# Side-chain edits at a nanobody interface with an expansin-like protein

The starting design is a 113-residue nanobody modelled against strands and neighbouring loops of an expansin-like EG45 domain-containing protein from Pentapetalae. All structures here are computed, and the binding outcomes drawn from them are predictions rather than measurements.

Target sequence: MSKPSSLHLLPWLPTFFLFAHLFHASLADLGTASQYSPPYTPTECYGSDATQFPSSNFFAAAGEGIWDNGAACGRQYLISCINSILPRACKHGETIQIKIVDRAQTALSKPIKEGTTMVLSNAALAAIADPNAPSLNIDFRQV

Starting nanobody: DVQLVESGGGLVQPGGSLRLSCAASESIFNKNNMAWYRQGPGEQRELVAVISSRGSTYYADSVKGRFTISRDNAKNMVYLLMSNLRPEDTAVYYCNRISGGPWGQGTQVTVSS

Numbering is sequential along each chain. The binder's CDR1 loop reaches the target's Ala25 to Leu30 segment and hydrogen-bonds to its Asp139 and Arg141. CDR2 meets the same segment and target Asn83, while CDR3 contacts target Ile82, Thr95 and Asp139. From the framework, Tyr37 rests against target His92, and Leu47 against target Ile82 and Asn83. Each candidate is made from, and compared with, the best design so far, called the baseline.

## 1. N33E

For the N33E variant, predicted affinity falls sharply. In CDR1, Asn33 lies against target Ala28 and Leu30 and hydrogen-bonds to Asp139 and the Asp29 backbone. The variant cannot be placed reliably, but glutamate probably fits poorly because it replaces a hydrogen-bond donor with a negative charge near two aspartates.

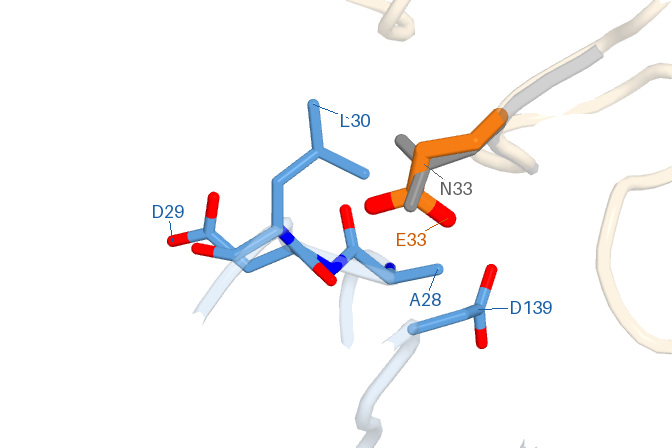
N33E overlaid on the baseline pose near target Ala28, Asp29, Leu30 and Asp139, with the old side chain gray, the new one orange and target residues blue. These views use one predicted model apiece and draw its polar contacts as dashes; a bond that most other predictions lack is treated as absent in the text.

## 2. N32R

The prediction is that N32R weakens binding. Asn32 in CDR1 hydrogen-bonds to target Arg141, whereas arginine brings a second positive charge close to it. Repulsion is the likely cost. The binder also loses backbone hydrogen bonds from Lys31 and Ser99, and the contact of Tyr37 with target His92.

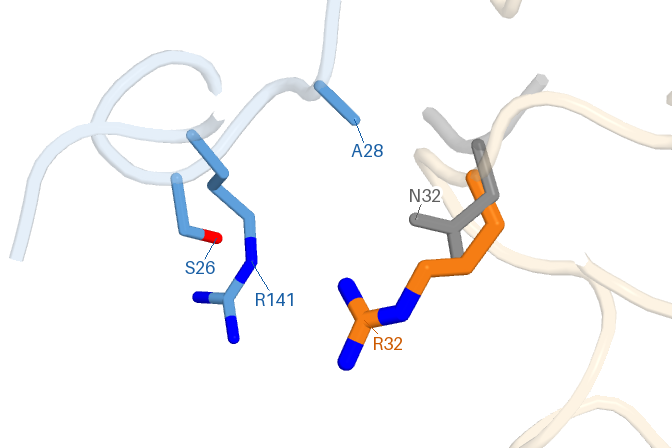
N32R beside target Ser26, Ala28 and Arg141.

## 3. R54S+Y58R+S99H

R54S+Y58R+S99H is expected to weaken binding. In the baseline's CDR2, Arg54 forms a salt bridge with target Asp29 and Tyr58 hydrogen-bonds to target Asn83. In CDR3, the Ser99 backbone bonds to target Thr95. Without a dependable model of the variant complex, the loss cannot be assigned to any one edit.

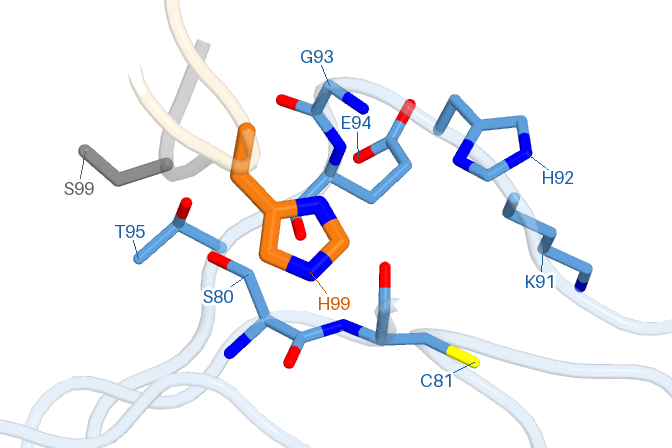
S99H overlaid on the baseline pose near target Ser80, His92, Gly93 and Thr95.

## 4. S52R+S53K+S99H

With S52R+S53K+S99H, computed affinity drops far below the baseline. Both CDR2 serines sit close to the target: Ser52 touches its Leu30, and Ser53 touches its Leu27 and bonds to its Ala28 backbone. Long, charged replacements may crowd this segment, although the variant's placement is uncertain and the CDR3 histidine could also contribute.

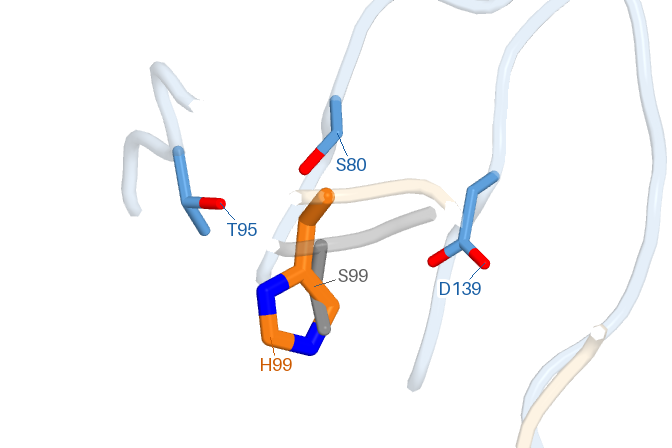
S99H overlaid on the baseline pose near target Ser80, Thr95 and Asp139.

## 5. S99F

Modelling suggests that S99F weakens binding. Binder Ser99 bonds to target Thr95 through its backbone, so that contact needs no large side chain. The variant has no well-defined pose, but a plausible reading is that this part of CDR3 accommodates an aromatic ring poorly.

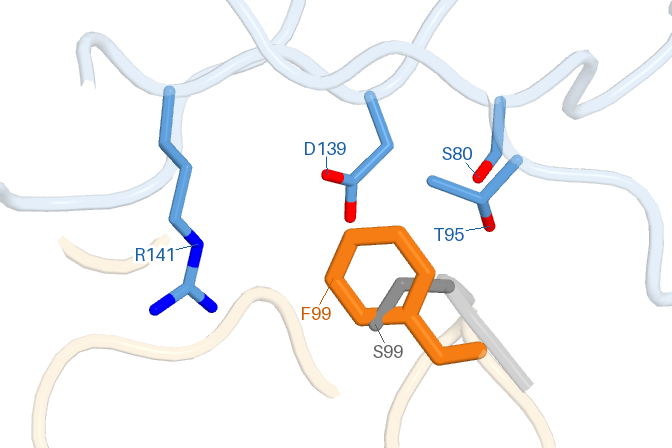
S99F with target Ser80, Thr95, Asp139 and Arg141.

## 6. R54W

R54W is expected to weaken binding greatly, leaving the starting design as the baseline. Tryptophan cannot reproduce the salt bridge between binder Arg54 and target Asp29, and it puts a broad, rigid ring in place of a flexible chain. No reliable pose emerges to separate the effect of shape from that of charge.

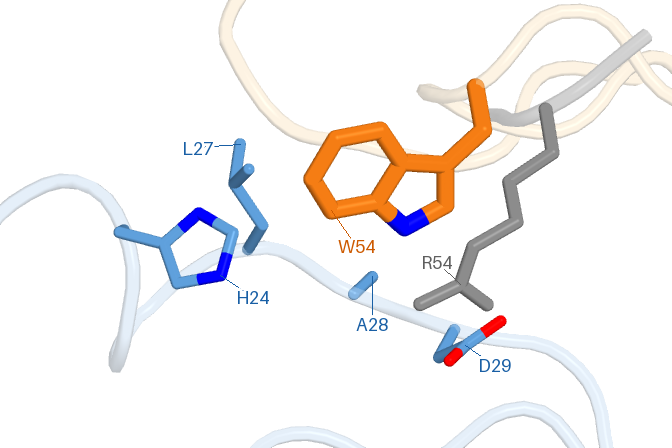
R54W near target His24, Leu27, Ala28 and Asp29.

## 7. K31G+N33S+S99G

For K31G+N33S+S99G, predicted affinity rises, and this candidate becomes the baseline. Binder Gly31 keeps the backbone-to-backbone bond with target Ala28 but gives up the contacts Lys31 makes with target Ala25, Leu27 and Arg141. Binder Ser33 retains only the bond to target Asp139, and Gly99 merely grazes target Ser80, Gly93 and Thr95.

In CDR2, Ser52 gains a hydrogen bond to target Asp29 and Ser53 a backbone-to-backbone bond with target Ala28, although binder Tyr37, Leu47 and Ile98 each lose some packing. Smaller side chains may let CDR2 settle more closely, but no single edit can take the credit.

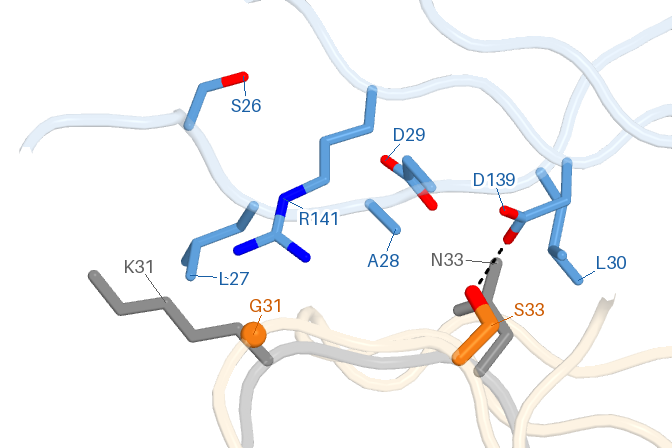
K31G+N33S with target Ser26 to Leu30, Asp139 and Arg141.

## 8. G31A+N32R+Y58D

The prediction is that G31A+N32R+Y58D weakens binding severely. In the baseline, Gly31 bonds to target Ala28, Asn32 bonds to target Arg141, and Tyr58 lies over target Ile82 and Asn83. The new contacts are unresolved. N32R is already unfavourable alone in the starting design, and aspartate may be ill suited beside an isoleucine, but the edits' shares remain unknown.

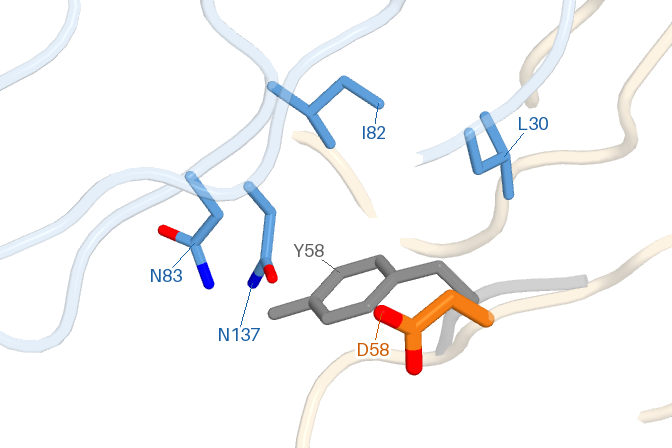
Y58D overlaid on the baseline pose near target Leu30, Ile82, Asn83 and Asn137.

## 9. S33G

S33G is expected to weaken binding. Removing the CDR1 hydroxyl removes its hydrogen bond to target Asp139, and glycine only brushes the surface. Binder Ser52 and Ser53 also lose their recently gained bonds. Packing returns at binder Tyr37, Leu47 and Ile98, but apparently does not compensate for the polar contacts.

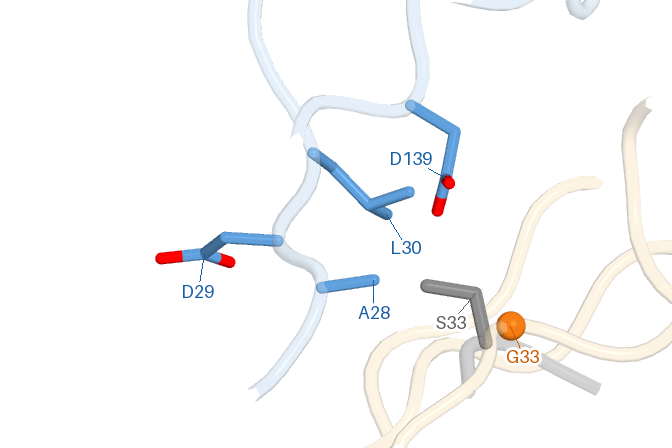
S33G among target Ala28, Asp29, Leu30 and Asp139.

## 10. Y58L

For the Y58L variant, modelled affinity rises, and the edit is carried forward. Tyr58 in CDR2 contacts target Ile82 and hydrogen-bonds to Asn83, while leucine rests against target Asn137 instead. Binder Ile98 regains target Ile82, and Ser53 loses its backbone-to-backbone bond with target Ala28. A compact nonpolar side chain may fit these strands better, and the tyrosine's hydrogen bond appears dispensable.

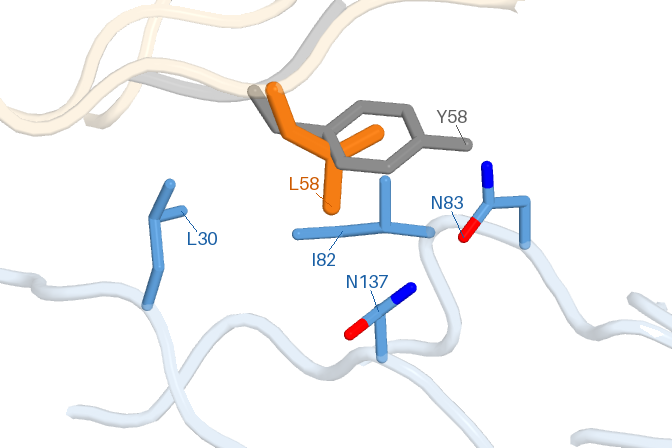
Y58L with target Leu30, Ile82, Asn83 and Asn137.

## 11. S33N

Modelling suggests that S33N leaves binding about the same, so the baseline keeps Ser33. The restored asparagine holds the bond to target Asp139, adds one to the Asp29 backbone and lies along Ala28 to Leu30. However, binder Ser52 loses target Asp29, and Ser53 loses target Leu27. These changes seem to cancel, suggesting that either small hydrogen-bond donor serves here.

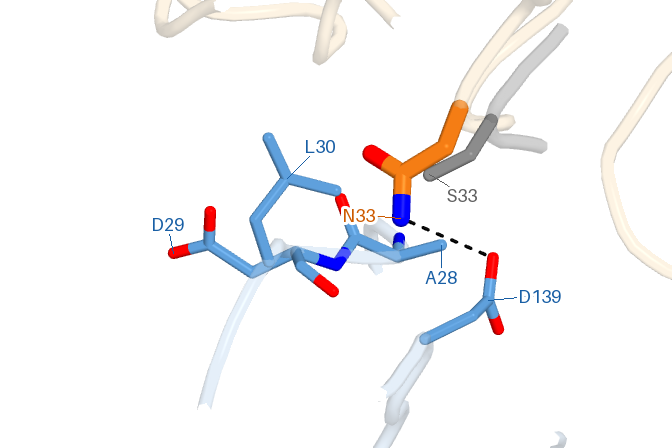
S33N among target Ala28, Asp29, Leu30 and Asp139.

## 12. N32F+S52Y+L58I

N32F+S52Y+L58I is expected to weaken binding greatly. Phenylalanine cannot make the hydrogen bond from Asn32 to target Arg141. Tyrosine adds bulk where Ser52 meets target Asp29 and Leu30, and isoleucine shifts the branching of the side chain facing target Asn137. Any of these could matter, and the variant's pose is too uncertain to tell.

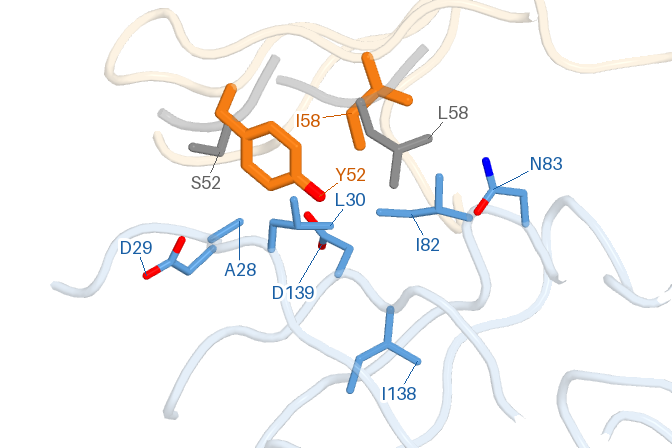
S52Y+L58I near target Asp29, Leu30, Ile82, Asn83 and Asp139.

## 13. S52I

With S52I, predicted affinity falls steeply. Isoleucine keeps this CDR2 position against target Leu30 but cannot hydrogen-bond to Asp29. Binder Ser53 and Ser56 lose their contacts with target Leu27 and Leu30, respectively, which suggests that the branched side chain displaces the loop. New contacts from binder Tyr37 to target His92 and from Gly99 to target Thr95 do not appear to offset this.

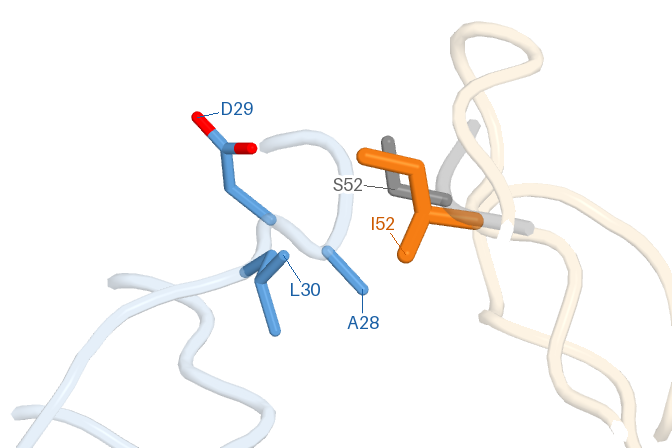
S52I beside target Ala28, Asp29 and Leu30.

## 14. S53P

The prediction is that S53P strengthens binding, and it joins the baseline. Ser53 in CDR2 touches target Leu27 and bonds to the Ala28 backbone, whereas proline lays its ring against both residues. Target Asp29 loses its hydrogen bond with binder Ser52 and its salt bridge with binder Arg54. Nonpolar fit, perhaps helped by a stiffer loop, seems to outweigh these polar losses.

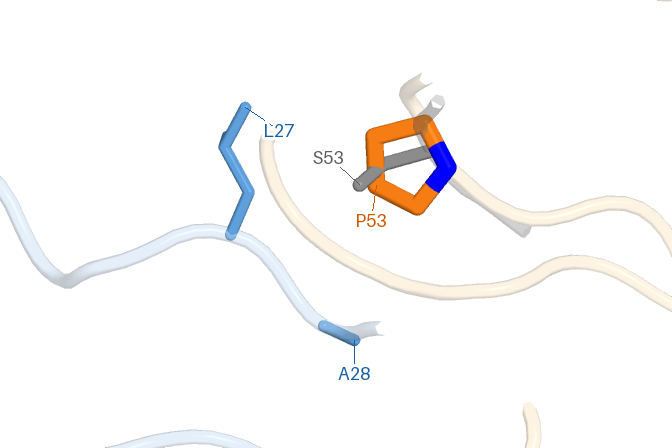
S53P against target Leu27 and Ala28.

## 15. G31Q+T57Y+L58P

G31Q+T57Y+L58P is expected to weaken binding severely. Binder Gln31 keeps the backbone bond to target Ala28 and adds contact with Leu27 and Arg141. In CDR2, Thr57 scarcely reaches target Leu30, while tyrosine lies against it and bonds to target Asn137. Binder Pro58, however, has no stable contact, and Ser56 loses target Leu30. Proline may distort the backbone here, though its effect is not isolated.

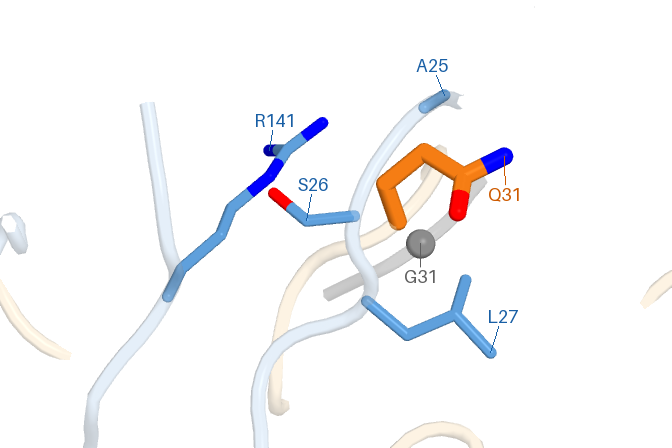
G31Q near target Ala25, Ser26, Leu27 and Arg141.

## 16. S52K

For the S52K variant, computed affinity falls far below the baseline. Lysine preserves the serine's contact with target Leu30 and adds a salt bridge to Asp29, while binder Asn30 and Gly99 gain backbone hydrogen bonds. Yet binder Ser56 loses target Leu30, and Leu58 loses target Asn137. As with isoleucine, extra bulk probably unseats neighbouring CDR2 residues, even when the charge is complementary.

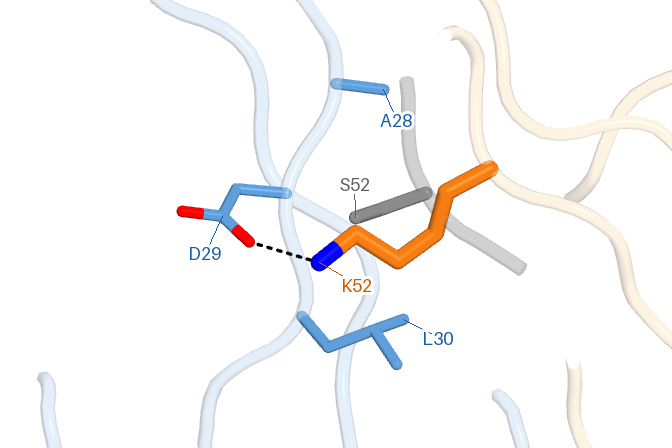
S52K beside target Ala28, Asp29 and Leu30.

## The resulting design and the target's preferences

The best design carries K31G+N33S+S53P+Y58L+S99G. Its interface is modelled with confidence, and it is predicted to bind far better than the start.

Final nanobody: DVQLVESGGGLVQPGGSLRLSCAASESIFNGNSMAWYRQGPGEQRELVAVISPRGSTLYADSVKGRFTISRDNAKNMVYLLMSNLRPEDTAVYYCNRIGGGPWGQGTQVTVSS

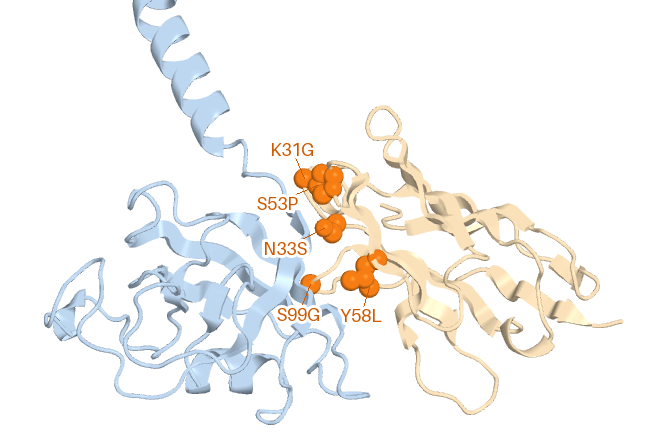
The whole final complex, with the target pale blue, the binder pale orange and the side chains that differ from the start as orange spheres.

In CDR1, the predictions favour short, neutral partners for the target's charged strand residues: asparagine at binder position 32 for Arg141, and serine or asparagine at 33 for Asp139. Glycine suffices at 31, where the backbone bonds to target Ala28.

Elsewhere they favour close, largely nonpolar contact. Binder Pro53 and Arg54 cover target Leu27, while Val50, Ser52 and Ser56 surround target Leu30. Binder Leu47, Val50 and Ile98 meet target Ile82, and Leu58 meets target Asn137. Position 52 fares best as serine, and position 99 appears to prefer a small residue.

The predictions argue against charges at 32 and 33 that match their target neighbours, glycine at 33, bulk at 52 or 99, and tryptophan at 54. On this surface, an added hydrogen bond or salt bridge is not expected to help if it comes at the cost of CDR2's close fit.